The target is a bacterial DUF3846 domain-containing protein.

Target sequence: MDQEEKVLCGSCAYTQKYYLNEEFASLPEGIKNELKIMCVLYTEDVGGTLTLIFDEEGSLQFQTAADEGDLLYDDIGSVLKIKQLQQTKQELLESLEMYYRVFFLGEALSEDDLED

Starting antibody Fv, numbered sequentially along each chain: VH: EVQLLESGGGLVQPGGSLRLSCAASGFNIRTYAMSWVRQAPGKGLEWVSSIFVIIDIIYYADSVKGRFTISRDNSKNTLYLQMNSLRAEDTAVYYCARFQYGKNTNEKDEPVWGQGTTVTVSS VL: QAVLTQPASLSASPGASASLTCTLRSGISVGDYFIYWYQQKPGSPPQYLLRYKSDSLKQQGSGVPSRFSGSKDASANAGILLISGLQSEDEADYYCMILEGITAVFGGGTKLTVL

All structures and outcomes described here are computed predictions, plausible but untested by experiment.

## Variant 1: H:I55L and L:I102V

In the antibody's heavy chain, H:Ile55 of CDR-H2 lies against target Ser95, Met98 and Tyr99 (target residues carry no prefix). In the light chain, L:Ile102 of CDR-L3 touches Phe103. With leucine and valine in their respective places, the variant ranks better and becomes the incumbent, the design on which further mutations are made.

The pose shifts. H:Leu55 exchanges Met98 for Pro28 and Ile31, while L:Val102 keeps Phe103. Leucine may fit this largely hydrophobic patch better, but neither mutation is tested alone.

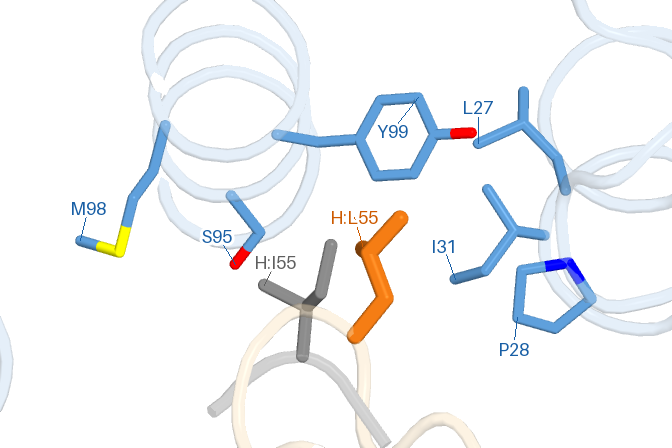
H:I55L near Pro28, Ile31, Ser95, Met98 and Tyr99, with the old side chain gray, the new one orange and target residues blue. Here and below, any dashes link polar atoms that lie close in one sampled model; some don't hold up in repeat predictions, and the text doesn't count them.

## Variant 2: H:L55V and H:N106D

H:Leu55 reaches Pro28, Ile31, Ser95 and Tyr99, whereas H:Asn106 of CDR-H3 only grazes Gly106. Substituting valine and aspartate sends computed binding sharply down, and the incumbent stays.

H:Val55 retains only Ser95, and H:Asp106 has no lasting contact. The pose shifts, and H:Arg30 loses its salt bridge to Glu111. Valine is probably too short to span the patch, although the aspartate may also contribute.

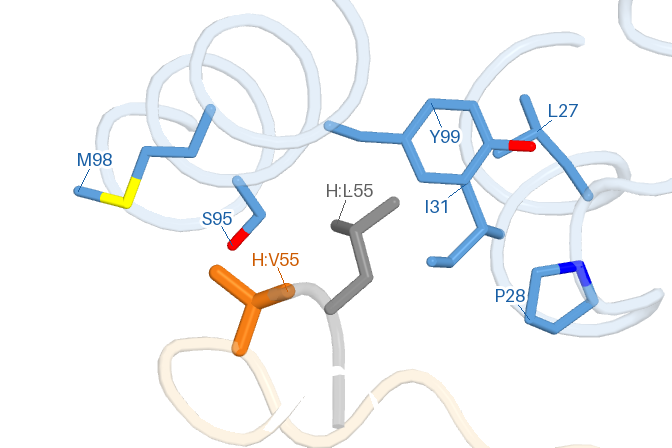
H:L55V with target Pro28, Ile31, Ser95 and Tyr99.

## Variant 3: H:Y101N and H:T105G

Both mutations shrink CDR-H3 side chains: H:Tyr101 rests on Val102 and Phe103, and H:Thr105 brushes Gly106. The ranking is essentially unchanged, so neither is kept.

H:Asn101 still meets Phe103, and H:Gly105 remains marginal. The aromatic ring at H:101 appears dispensable in this setting.

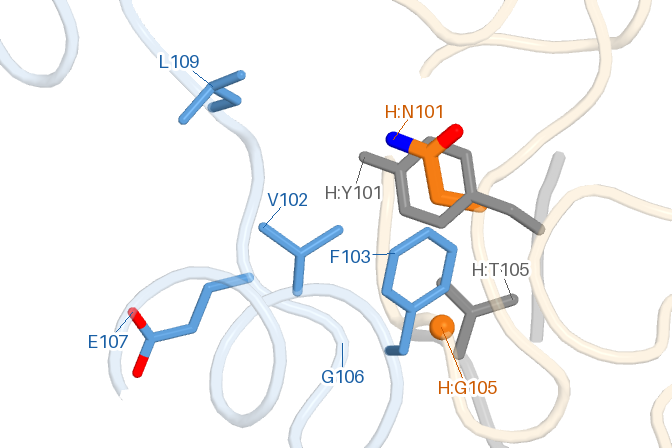
H:Y101N and H:T105G with target Val102, Phe103 and Gly106.

## Variant 4: H:N28T and H:I57L

Threonine replaces H:Asn28 of CDR-H1, which hydrogen-bonds to Glu111, and leucine replaces H:Ile57 of CDR-H2, which contacts Pro28, Tyr99 and Phe103. Computed binding goes up, and both mutations carry forward.

H:Leu57 keeps the same partners, while H:Thr28 scarcely reaches Glu111. In CDR-H3, H:Gly102 and H:Lys103 gain main-chain hydrogen bonds to the backbone of Phe103 and Phe104, respectively. This pairing may outweigh the contacts lost, but it cannot be assigned to either mutation.

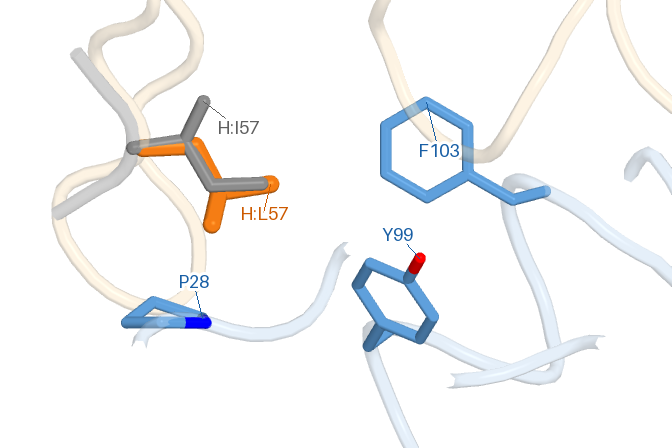
H:I57L with target Pro28, Tyr99 and Phe103.

## Variant 5: H:D109Y

H:Asp109 of CDR-H3 has no stable partner on the target. Changed to tyrosine, it gives a variant that ranks better and takes over as the incumbent.

H:Tyr109 lies against Ala108, and H:Asn104 gains a backbone hydrogen bond with Leu105. The larger side chain probably adds nonpolar contact and steadies the loop.

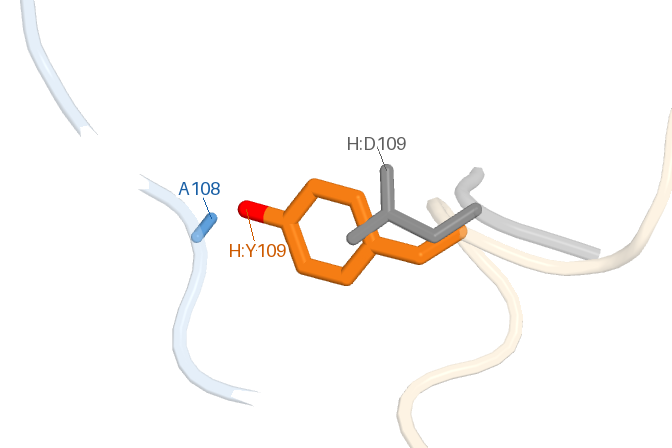
H:D109Y with target Ala108.

## Variant 6: L:V102F

Phenylalanine replaces the small L:Val102, which sits against Phe103. The variant ranks far worse and is set aside.

The new ring touches Tyr99 as well as Phe103, but H:Leu57 loses its own contact with Phe103. Crowding is a likely cause: a bulky residue can gain a contact at a neighbor's expense.

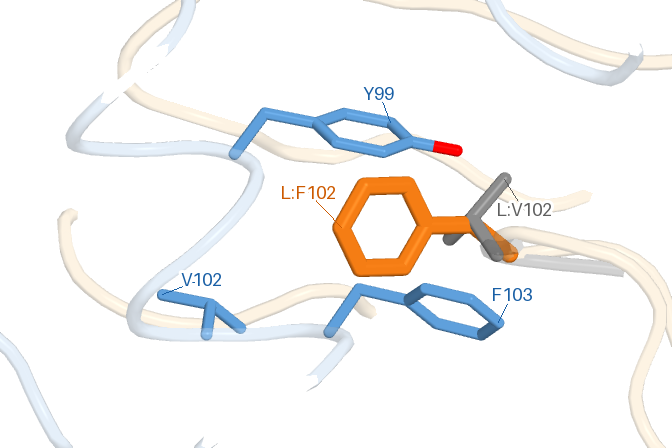
L:V102F with target Tyr99, Val102 and Phe103.

## Variant 7: L:G101P

L:Gly101 of CDR-L3 only skims Ser26, Tyr99 and Phe103. With proline here, computed binding goes up, and the mutation joins the incumbent.

L:Pro101 nestles against Phe103 and Phe104, and H:Tyr59 gains contact with Ser26. Proline offers the aromatic rings a nonpolar surface and restricts backbone motion, and either property could help.

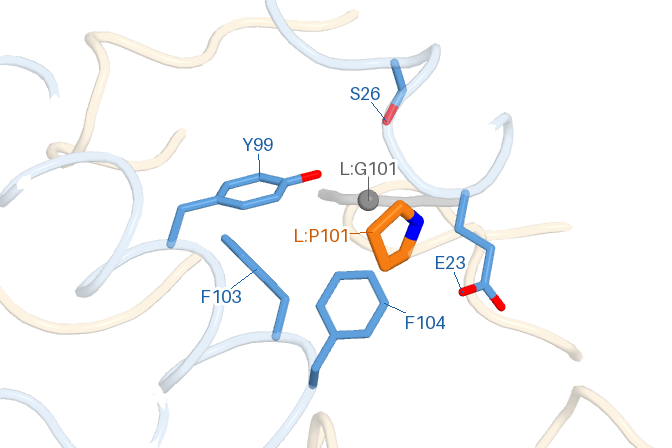
L:G101P with target Ser26, Tyr99, Phe103 and Phe104.

## Variant 8: H:N104S

H:Asn104 pairs its backbone with that of Leu105, and both touches Gly106 and hydrogen-bonds to its main chain. Shortening it to serine takes computed binding far down, so asparagine stays.

H:Ser104 makes no persistent contact, and neighboring H:Lys103 loses its hold on Asp2 and Leu105. The asparagine amide seems to anchor this stretch through a bond that serine does not reproduce.

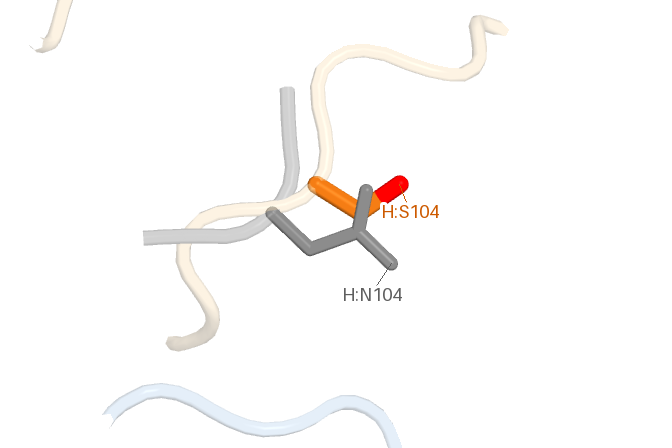
H:N104S, with the old binder laid onto the new pose and no target residue close enough to draw.

## Variant 9: H:R30L

In the incumbent, H:Arg30 of CDR-H1 leans on Leu114. The leucine variant ranks much worse and is dropped.

H:Leu30 still touches Leu114, so its own contacts do not explain the result. However, H:Val53 loses Leu114, and H:Ile54 loses Ser95 and Tyr99. Arginine's length, or its charge near the acidic end of the target chain, may help position these loops.

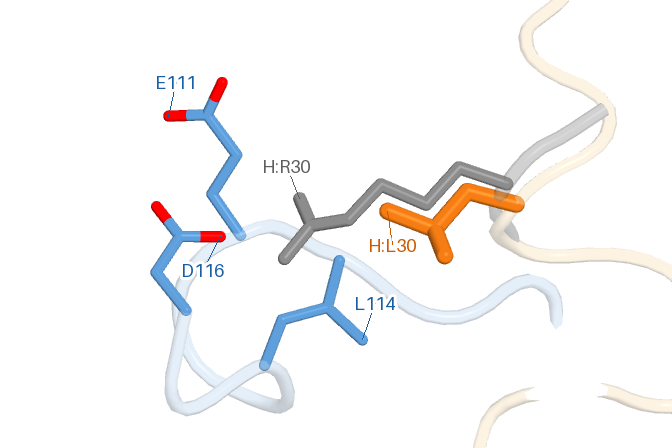
H:R30L with target Glu111, Leu114 and Asp116.

## Variant 10: H:N104S and L:L57N

Serine again replaces H:Asn104, the partner of Leu105 and Gly106, while asparagine replaces L:Leu57 of CDR-L2, which touches Asp2. Computed binding goes down steeply, leaving the incumbent in place.

H:Ser104 just grazes Gly106, L:Asn57 has no steady partner, and the backbone bond between H:Gly102 and Phe103 disappears. Since H:N104S is costly alone, the effect of L:L57N remains unknown.

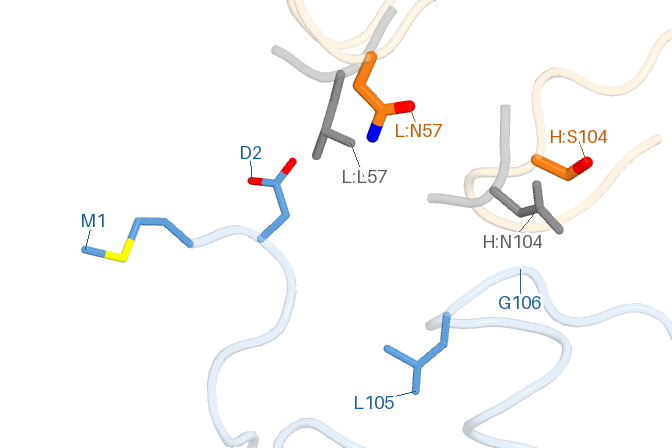
H:N104S and L:L57N with target Met1, Asp2, Leu105 and Gly106.

## Variant 11: H:R30F and H:N104S

H:Arg30, beside Leu114, becomes phenylalanine, and H:Asn104, bonded to Leu105 and Gly106, becomes serine. This pair ranks far worse and is not retained.

H:Phe30 finds no stable contact, and CDR-H2 loses some packing. Here H:Ser104 preserves the Leu105 bond and touches Gly106, yet still lacks the hydrogen bond to Gly106. That loss is common to these serine variants and plausibly matters, though removing arginine may hurt too.

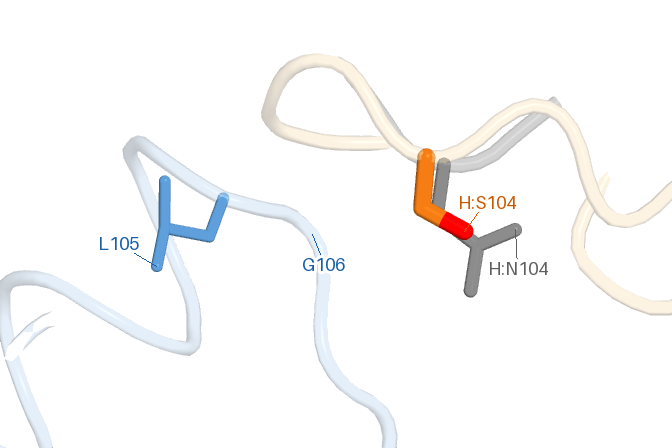
H:N104S with target Leu105 and Gly106.

## Variant 12: H:Y59V and L:E100K

H:Tyr59 of CDR-H2 rests on Ser26 and hydrogen-bonds to its backbone, while L:Glu100 of CDR-L3 hardly reaches that residue. With valine and lysine substituted, computed binding goes down markedly, and the incumbent stands.

The backbone of L:Lys100 now bonds to Ser26, but H:Val59 nearly loses contact, and H:Asn104 loses its Leu105 bond. The missing reach and hydroxyl of tyrosine are a likely cause, although the charge reversal cannot be excluded.

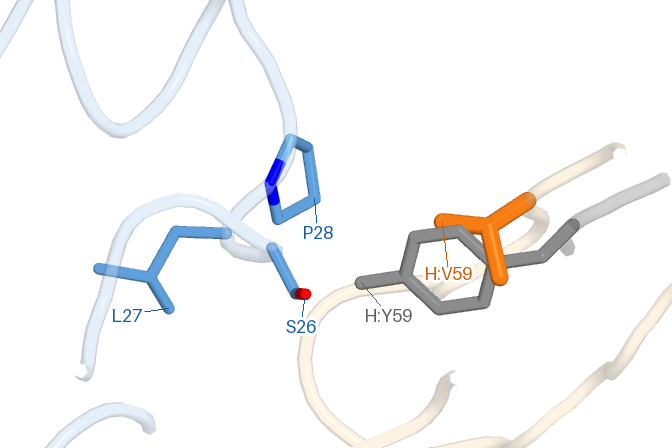
H:Y59V with target Ser26, Leu27 and Pro28.

## Variant 13: H:T31L and H:F52N

Leucine replaces H:Thr31 of CDR-H1, which lies along Leu109, Ser110 and Glu111. Asparagine replaces H:Phe52 of CDR-H2, which covers Val102, Phe103 and Leu109. The result ranks much worse, and both are discarded.

H:Leu31 adds Leu114, but H:Asn52 keeps only Phe103. Putting a small polar group on this hydrophobic surface probably does the harm, though the mutations are not separated.

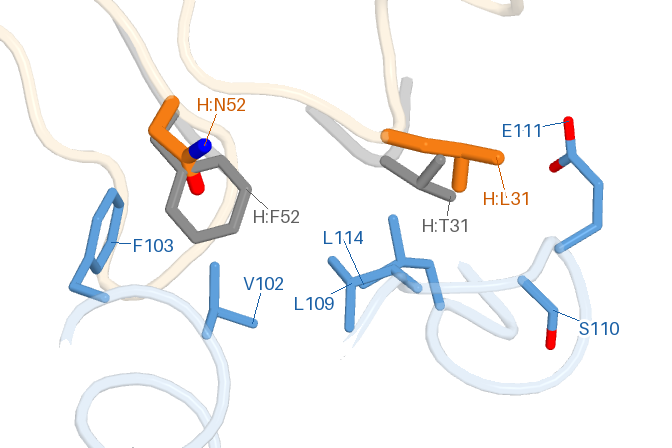
H:T31L and H:F52N with target Val102, Phe103, Leu109, Glu111 and Leu114.

## Variant 14: H:T31F and L:P101G

H:Thr31, against Leu109, Ser110 and Glu111, becomes phenylalanine, and L:Pro101, against Phe103 and Phe104, reverts to glycine. Computed binding goes far down, and the incumbent remains.

The complex cannot be modelled reliably, so no new contacts can be described. The reversion undoes an earlier gain and probably contributes, while the phenylalanine's share is unknown.

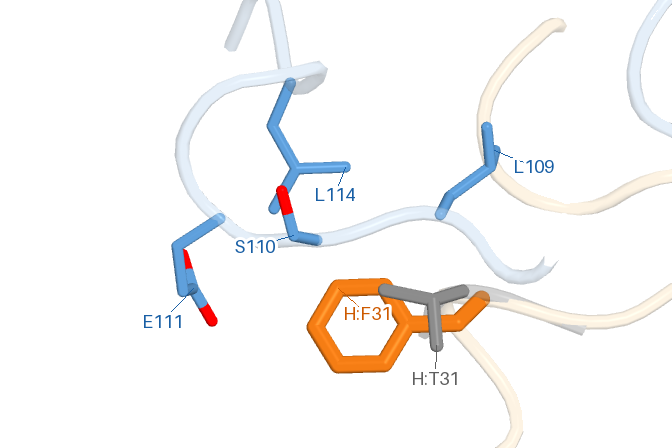
H:T31F with target Leu109, Ser110, Glu111 and Leu114.

## The final design and the target's preferences

Variant 7 is the best overall and ranks far better than the start, with a confidently predicted interface. It carries H:N28T, H:I55L, H:I57L, H:D109Y, L:G101P and L:I102V.

Final sequence: VH: EVQLLESGGGLVQPGGSLRLSCAASGFTIRTYAMSWVRQAPGKGLEWVSSIFVILDLIYYADSVKGRFTISRDNSKNTLYLQMNSLRAEDTAVYYCARFQYGKNTNEKYEPVWGQGTTVTVSS VL: QAVLTQPASLSASPGASASLTCTLRSGISVGDYFIYWYQQKPGSPPQYLLRYKSDSLKQQGSGVPSRFSGSKDASANAGILLISGLQSEDEADYYCMILEPVTAVFGGGTKLTVL

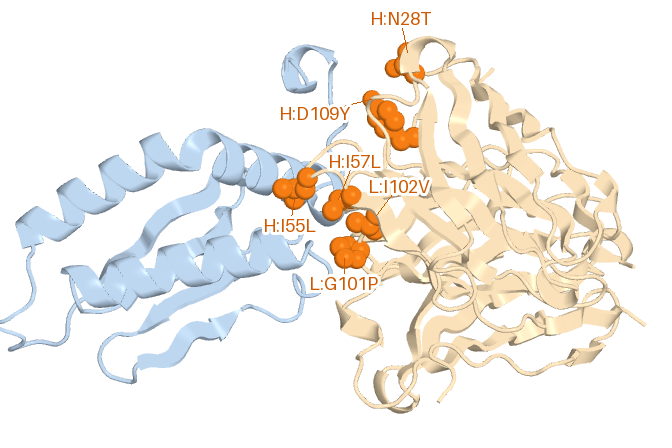
The final complex, with the target pale blue, the binder pale orange and side chains that differ from the start as orange spheres.

The predictions favor closely fitted hydrophobic side chains around target Tyr99, Phe103 and Phe104: an aromatic ring at H:52, leucines at H:55 and H:57, proline at L:101 and a small aliphatic residue at L:102. They also favor CDR-H3 pairing with the backbone from Phe103 to Leu105, supported by H:Asn104 and H:Tyr109. At the edges, they prefer H:Arg30 by Leu114 and H:Tyr59 at Ser26.

The clearest choices to avoid are serine at H:104, phenylalanine at L:102 and a hydrophobic replacement for H:Arg30. Smaller side chains at H:52, H:55 and H:59 also look unfavorable, although the evidence at these positions, as at H:57, comes only from paired mutations.